Researcher: The target is the Prs ADP-ribosylating toxin from Sphingobium sp.

Target sequence: MTTSFWRIATDARTYEADDLSGAGAKITGGRWNEVGVAIVYAASSRALACLETVVHLNSGGLPLNRYLVEIEVPDEVLASAEVATPGNLPVGWDAEPAGRVSISFGSQWAQSQRTALLLVPSVIVPEETNLLINPAHPDAKGIKARKVRKWLYDPRMIRKA

Starting minibinder: GIQNMPAKDVLELIKAQFDDSETKIKEEPKEDVLYLEKDGKEIQVILRPNEEDGSYIVSLQELIGDSPNIPKYFEKLTEESYEEALKILKSLL

This is the structural model for those sequences.
Amino acid sequence: MTTSFWRIATDARTYEADDLSGAGAKITGGRWNEVGVAIVYAASSRALACLETVVHLNSGGLPLNRYLVEIEVPDEVLASAEVATPGNLPVGWDAEPAGRVSISFGSQWAQSQRTALLLVPSVIVPEETNLLINPAHPDAKGIKARKVRKWLYDPRMIRKA
Amino acid sequence: GIQNMPAKDVLELIKAQFDDSETKIKEEPKEDVLYLEKDGKEIQVILRPNEEDGSYIVSLQELIGDSPNIPKYFEKLTEESYEEALKILKSLL
């Protein structure tokens, strides 16, 4: 049996939106990873996935070439996930912009390879969960992704400067 | 004029403005997207039809992790917006 997590991502010149290598995050870094550390980011719901991308939109227009991606996680892999909560994370994990606390935490988790999955609170909706996948971990092999459909943002989500 | 061309042909004109020895190029015919990369920076040129009148929306999008950056977005493809899009695209690459 599997549990689904969700991502809104783009096709790129060298990889597709449903890529699970963590290539995008490796290039830019993120809240939970240093540049050079590959992680796949996913959300516990489609709405949360959307919200996580919307808060970073600048003025300039409606993002295009985006896909809703379903990531299917085997339940036995999910059962072994490390769980981070607001109560057990170091102070500063939720800094905006992202600070050393969360970046180091996620990077050290990934480099340790102690689990394939890390569940983290959303900074935006802390009662809800995002999923981090370490593509280098052997148990990540059973995780599958597929493009479900094009993702079109509602124009009311775009803030004008 | 440009506004009457199929999206594929517009993207071919844009593609022709770049030397593939310096700029890595990929055209995706199914989605009317042109991918351009130079020195690790990827810009996507995206044409999307406006359902009401058949004109094209034109977006220039920079690939930055999971978050889009949109240097320029035009509600309608015209001779003027084509020339401006091309100018911006060349300045970004």
């Amino acid at each position: 049996m599997t549990t689904s997590f969700w991502r809104i991502a783009t096709d790129a010149r060298t990889y597709e939106a449903d890529d699970l290598s963590g290539a995008g995050a490796k290039i830019t870094g993120g809240r939970w990873n240093e540049v050079g550390v590959a992680i796949v980011y996913a959300a516990s719901s489609r709405a949360l996935a959307c919200l996580e991308t919307v808060v970073h939109l600048n003025s300039g227009g409606l993002p295009l070439n985006r896909y809703l991606v379903e990531i299917e996680v085997p339940d036995e892999v999910l059962a072994s996930a490390e769980v981070a909560t607001p109560g057990n994370l170091p102070v500063g994990w939720d800094a905006e912009p992202a600070g050393r606390v969360s970046i180091s935490f996620g990077s050290q988790w990934a480099q340790s390879q102690r689990t394939a999955l890390l569940l983290v609170p959303s900074v935006i909706v802390p009662e809800e969960t995002n999923l981090l996948i370490n593509p280098a971990h052997p148990d990540a092999k059973g995780i599958k992704a597929r493009k479900v459909r094009k993702w079109l943002y509602d124009p009311r989500m775009i803030r004008k400067a | 004029g440009i506004q009457n061309m199929p999206a594929k042909d517009v993207l071919e004109l844009i593609k022709a403005q770049f030397d593939d020895s310096e700029t890595k190029i990929k055209e995706e015919p199914k989605e009317d997207v042109l991918y351009l990369e130079k020195d690790g920076k990827e810009i996507q040129v995206i044409l999307r039809p406006n359902e009401e009148d058949g004109s094209y929306i034109v977006s220039l999008q920079e690939l930055i992790g999971d978050s889009p950056n949109i240097p320029k977005y035009f509600e309608k493809l015209t001779e003027e917006s084509y020339e401006e899009a091309l100018k911006i695209l060349k300045s970004l690459l």

Modeller: All structures and outcomes here are computed predictions, judged at the binding interface, rather than measurements.

Researcher: How does a binder with glutamine in place of Glu37, serine in place of both Glu42 and Gly65, and tyrosine in place of Ser67 differ in affinity?

Modeller: Predicted affinity is about unchanged, so the starting design remains the baseline. Gln37 trades a salt bridge to the target's Arg13 for a hydrogen bond, and Ser42 loses hold of target Ala12 and Arg13. New contacts may compensate: Tyr67 meets target His56, and binder Glu22 pairs with Arg13.

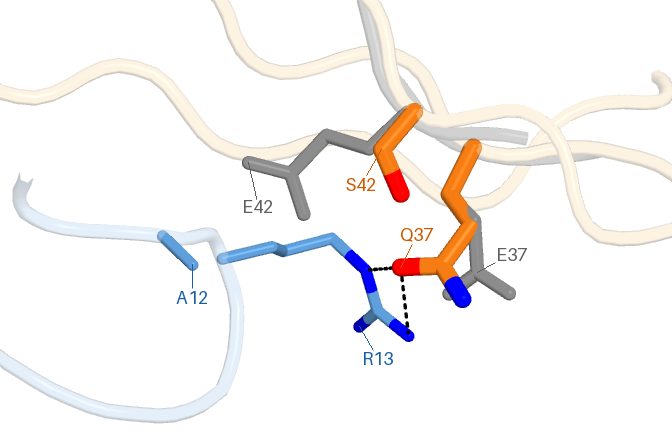
Glutamine in place of Glu37 and serine in place of Glu42 near target Ala12 and Arg13, with old side chains gray, new ones orange and target residues blue. Dashes in these pictures mark polar contacts in a single prediction; the text counts only contacts that most of the models share.

Researcher: Is a mutant with aspartate in place of Lys24, isoleucine in place of Glu31 and glutamate in place of Asp66 likely to gain or lose affinity?

Modeller: Likely neither; predicted affinity holds, and the baseline stays. Asp24 turns a like-charge encounter with target Arg13 into a salt bridge, while Ile31 gives up the bridge to target Lys150, possibly cancelling the benefit. Glu66 preserves the pairing with target Arg7.

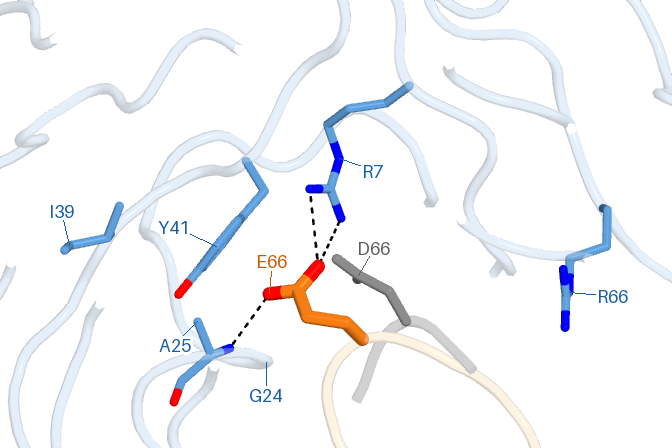
Glutamate in place of Asp66, with target Arg7, Ala25 and Arg66.

Researcher: What's the effect of glutamate in place of Tyr35, on strand 2?

Modeller: Negative, with a large predicted loss. The tyrosine lies against target Asp11, Ala12 and Arg13 and hydrogen-bonds to Asn65. Glutamate reaches only Arg13. Losing the ring's broad cover probably hurts, as may bringing negative charge near Asp11.

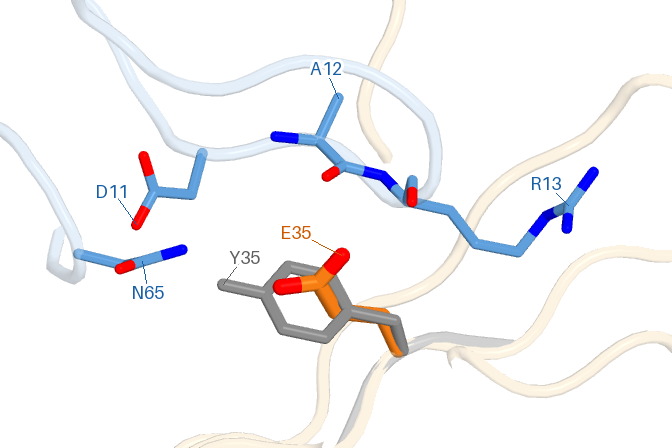
Glutamate in place of Tyr35, with target Asp11, Ala12, Arg13 and Asn65.

Researcher: How is the thermodynamic favourability of binding affected by aspartate in place of Tyr35, asparagine in place of Gln44, tyrosine in place of Ile46 and valine in place of Pro68?

Modeller: It is predicted to fall sharply, and no reliable bound arrangement emerges. The original residues touch the target at Asp11 to Arg13 and Pro63 to Arg66. Another acid at binder position 35 is suspect, but this mutant cannot apportion blame.

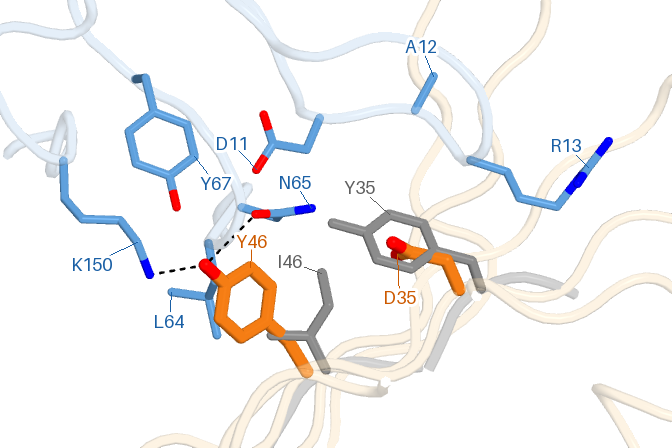
Tyrosine in place of Ile46 and aspartate in place of Tyr35, with target Asp11, Arg13, Leu64 and Asn65.

Researcher: I'm worried asparagine in place of Gln17, in helix 1, might wreck binding. Should I be?

Modeller: No, predicted binding is about the same. Neither amide makes lasting contact with the target, which probably explains the tolerance. The edit is not kept.

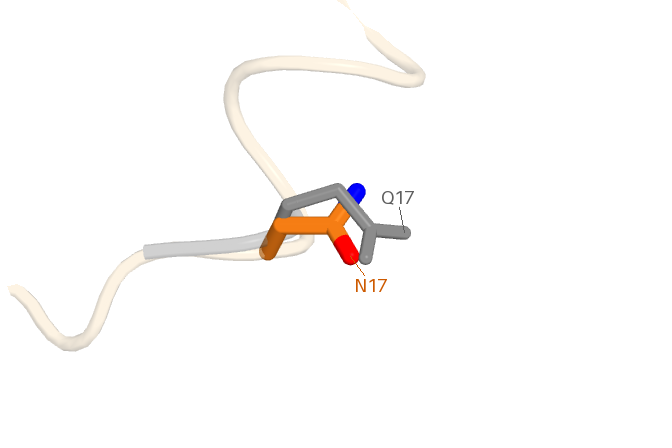
Asparagine in place of Gln17, with no target residue nearby.

Researcher: How do serine in place of Ile46, tryptophan in place of Asp66, tyrosine in place of Ile70 and threonine in place of Lys72 change affinity?

Modeller: They are predicted to lower it. Trp66 finds target surface around Tyr15 and Ile27 but forfeits the Arg7 salt bridge. Tyr70 leaves target Gly61 to Pro63 for Asn58, Ser46 loses target Asn65, and Thr72 stays off the interface. Binder Gln61 also releases target Pro63 and Leu64. The new packing apparently cannot repay these losses.

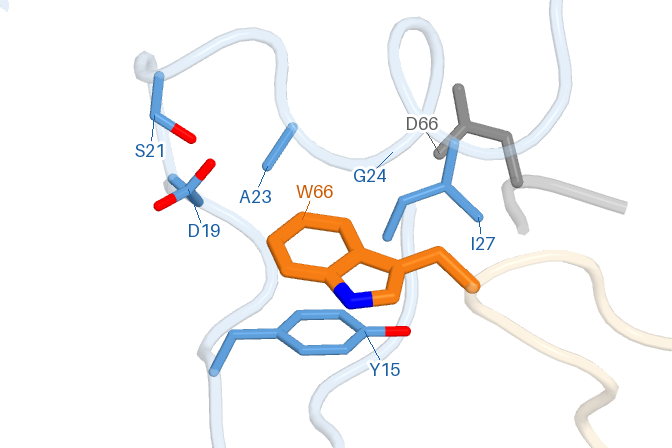
Tryptophan in place of Asp66 near target Tyr15, Gly24 and Ile27, with the old binder overlaid on the new pose.

Researcher: Is the mutant with proline in place of Gly65, in a loop, likely to gain or lose affinity?

Modeller: Likely neither, by prediction. Proline settles against the target helix at Gly24, Ile27 and Thr28, but binder Ile70 slips off target Gly61 and Pro63, perhaps offsetting that. Glycine stays.

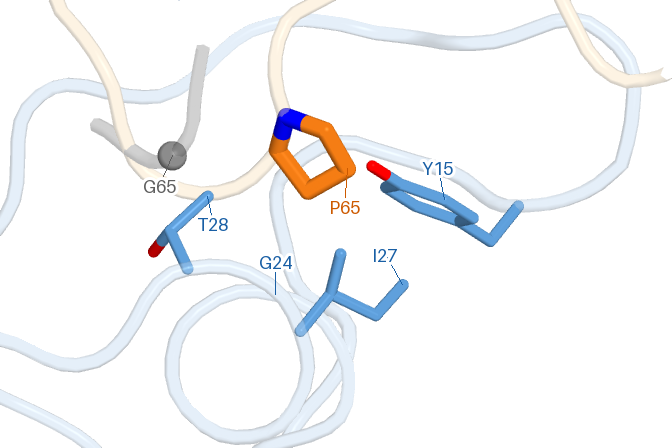
Proline in place of Gly65, with target Gly24, Ile27 and Thr28.

Researcher: What's the effect of lysine in place of Asp19?

Modeller: Neutral, as modelled. Neither residue engages the target from this loop, so the charge reversal seems to matter little. The baseline stands.

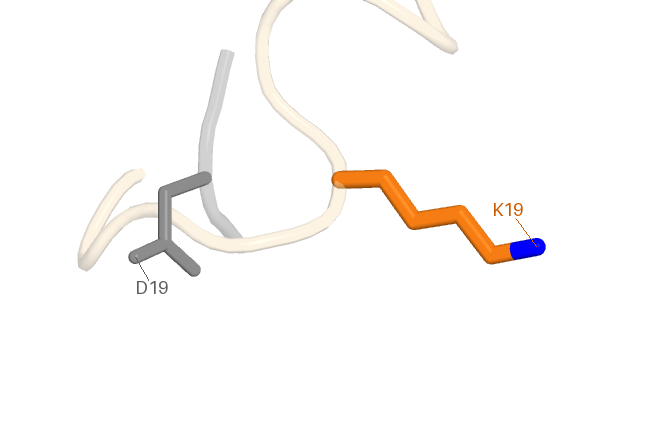
Lysine in place of Asp19, with no target residue nearby.

Researcher: How is the favourability of binding affected by phenylalanine in place of Tyr35?

Modeller: It is essentially unaffected in the prediction, so tyrosine stays. Phenylalanine loses the hydrogen bond to target Asn65 but still covers Asp11, Ala12 and Arg13. Set beside the glutamate mutant, this suggests the ring matters more than its hydroxyl.

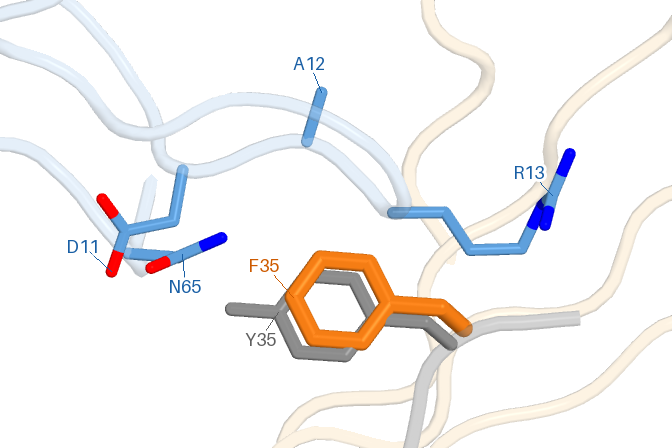
Phenylalanine in place of Tyr35, with target Asp11, Ala12, Arg13 and Asn65.

Researcher: Should I worry that aspartate in place of Glu37, on strand 2, might wreck binding?

Modeller: No, it seems to leave predicted binding alone. The shorter acid still reaches target Arg13 and keeps the salt bridge. The baseline is unchanged.

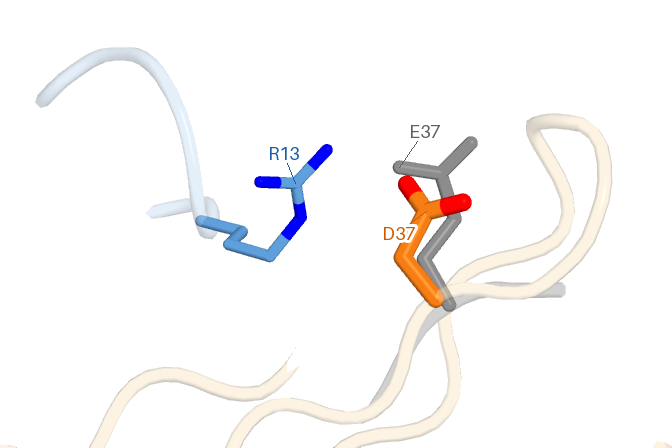
Aspartate in place of Glu37, with target Arg13.

Researcher: How do phenylalanine in place of Tyr35, tyrosine in place of Arg48, threonine in place of Ile57 and histidine in place of Tyr73 change affinity?

Modeller: They lower predicted affinity slightly. Tyr48 shifts from target Leu64 to Leu152, Thr57 loses a faint touch on Leu64, and His73 only grazes target Gly60, where tyrosine covered Gly60 and Gly61. Phenylalanine alone is neutral, so thinner packing on this target loop may be responsible.

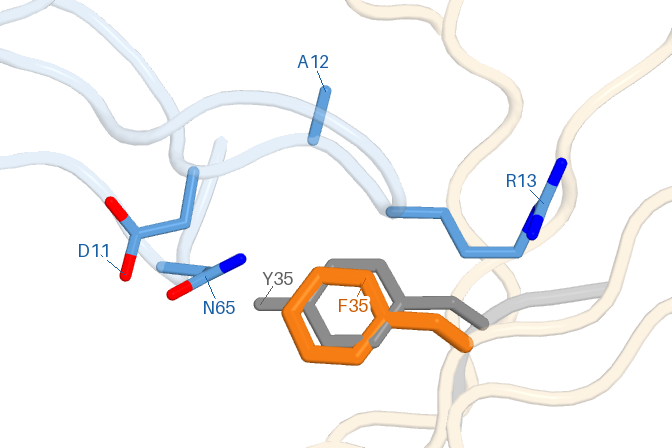
Phenylalanine in place of Tyr35, beside target Asp11 to Arg13 and Asn65.

Researcher: Is the mutant with glutamine in place of Lys24, on strand 1, likely to gain or lose affinity?

Modeller: It is predicted to gain, and becomes the baseline. Lysine holds a positive charge close to target Arg13, whereas neutral glutamine only brushes it. Binder Lys26 also leaves Arg13 to pair with target Asp11. Relieved repulsion is plausible, though aspartate here brought no net gain alongside other edits.

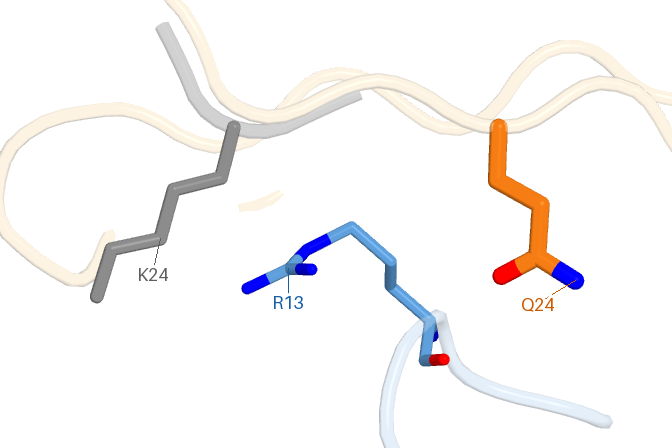
Glutamine in place of Lys24 near target Arg13, with the old binder overlaid on the new pose.

Researcher: What's the effect of tyrosine in place of both Lys26 and Gln61, with glutamate in place of Tyr35?

Modeller: Negative, heavily so in the prediction, with no dependable pose to inspect. The edits remove side chains that pair with target Asp11, hydrogen-bond to Leu64's backbone and cover Asp11 to Arg13. Glu35 is very damaging alone and could suffice.

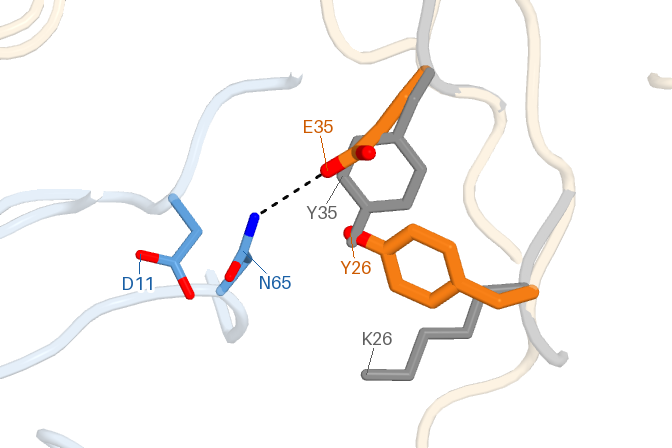
Glutamate in place of Tyr35 and tyrosine in place of Lys26 near target Asp11 and Asn65, with the old binder overlaid on the new pose.

Researcher: How is the favourability of binding affected by histidine in place of Tyr73, on strand 5?

Modeller: Computed favourability hardly moves, and the baseline stays. Tyrosine rests on target Gly61 and Leu62, while histidine just skims Gly60, so that packing looks dispensable.

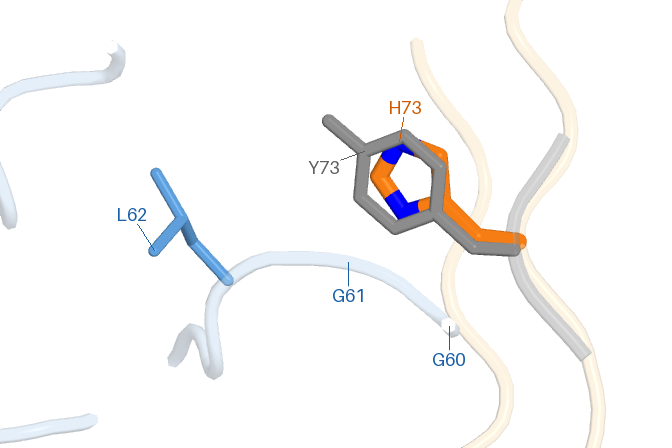
Histidine in place of Tyr73, with target Gly60, Gly61 and Leu62.

Researcher: Should I worry about methionine in place of Lys26, histidine in place of Tyr35, asparagine in place of Gln44 and glutamine in place of Pro68?

Modeller: Yes, binding is predicted to worsen greatly. The old residues hold target Asp11 to Arg13, Asn65 and Arg66; the new pose is too uncertain to read. Asparagine may be too short to link Asp11 and Asn65 as Gln44 does, but no edit is isolated.

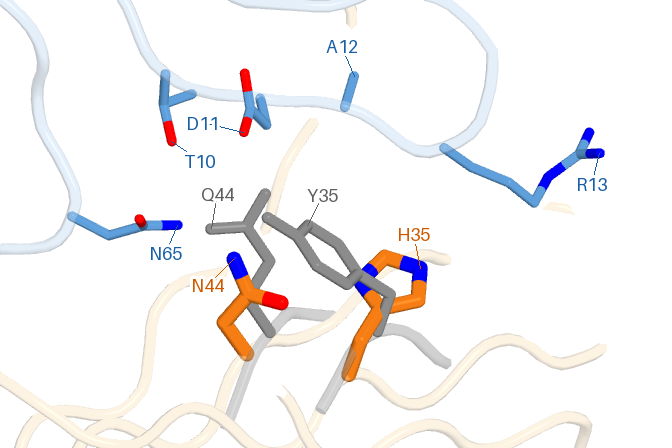
Histidine in place of Tyr35 and asparagine in place of Gln44, with target Thr10 to Arg13 and Asn65.

Researcher: How do glutamine in place of Glu22, leucine in place of Ile46, serine in place of Leu63 and threonine in place of Tyr73 change affinity?

Modeller: They lower predicted affinity steeply. Gln22 and Leu46 keep their predecessors' contacts, and Thr73 hydrogen-bonds to target Gly60. Small, polar Ser63 on strand 4 loses leucine's fit against target Thr10 and Ala12. That is a plausible cause, though binder Lys26 also loses its salt bridge.

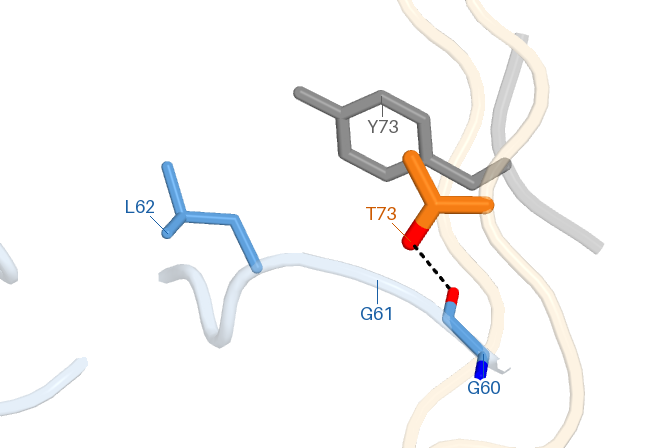
Threonine in place of Tyr73, with target Gly60, Gly61 and Leu62.

Researcher: Is a mutant with phenylalanine in place of Tyr35, glutamine in place of Ser67 and valine in place of Ile70 likely to gain or lose affinity?

Modeller: A slight gain is predicted, and all three edits join the baseline. Phe35 preserves the ring's contacts. On strand 5, Gln67 brushes target His56, and Val70 touches target Gly60 as well as Gly61 and Pro63. Those two edits may supply the gain, since phenylalanine alone is neutral.

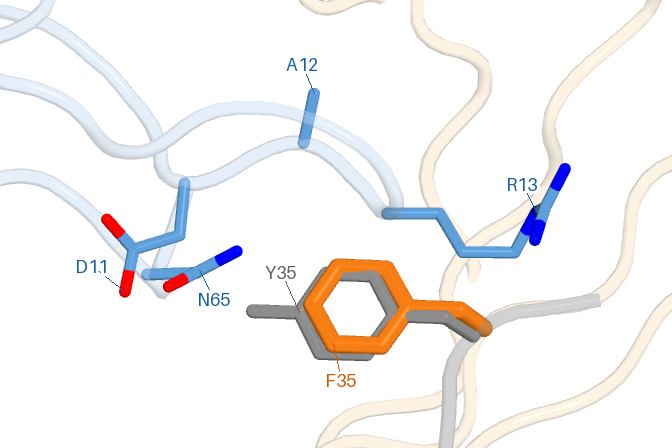
Phenylalanine in place of Tyr35, near target Asp11, Ala12, Arg13 and Asn65.

Researcher: What's the effect of valine in place of Ile2, lysine in place of Gln24, leucine in place of Ser59 and isoleucine in place of Pro71?

Modeller: Positive, as predicted, making this the baseline. Leu59, on strand 4, meets target Leu64 as serine did, but offers it a hydrophobic partner. Val2 and Ile71 make no lasting target contact. The restored Lys24 now only grazes target Arg13, perhaps escaping the earlier repulsion. The contacts don't establish which edit helps.

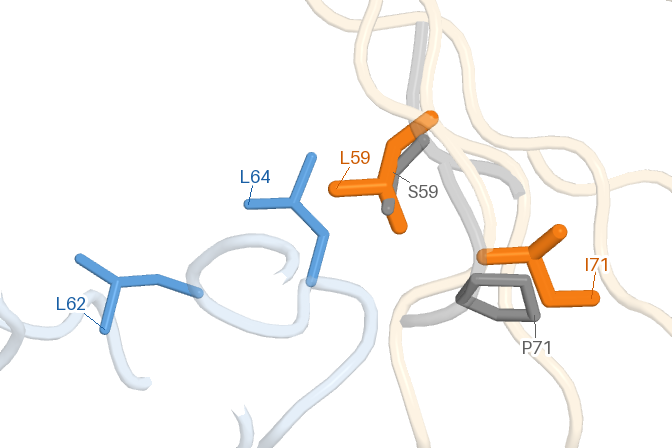
Leucine in place of Ser59 and isoleucine in place of Pro71, with target Leu62 and Leu64.

Researcher: Which design is best overall?

Modeller: That mutant, with a confidently modelled interface and predicted binding far better than the start's. It carries Val2, Phe35, Leu59, Gln67, Val70 and Ile71.

Its sequence: GVQNMPAKDVLELIKAQFDDSETKIKEEPKEDVLFLEKDGKEIQVILRPNEEDGSYIVLLQELIGDQPNVIKYFEKLTEESYEEALKILKSLL

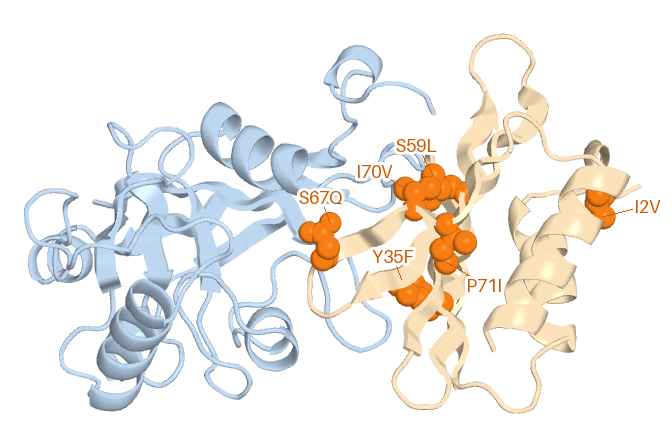
The whole final complex, with the target pale blue, the binder pale orange and side chains that differ from the start as orange spheres.

Researcher: What does this target want from a binder?

Modeller: The predictions favor covering two target loops. For Thr10 to Arg13, the clearest preference is tyrosine or phenylalanine at binder position 35. Around it sit Leu63, an acid at 37 to pair with target Arg13, and Gln44 linking target Asp11 and Asn65. For target Gly60 to Asn65, they favor nonpolar binder side chains at 46, 59, 68 and 70, with Gln61 bonding to the backbone and Asp66 pairing with target Arg7 nearby. Most of these preferences rest on combined edits and are less certain.

Avoid an acid at binder position 35 and positive charge crowding target Arg13, and be wary of shrinking binder Leu63 or Gln44, or trading Asp66's salt bridge for bulk.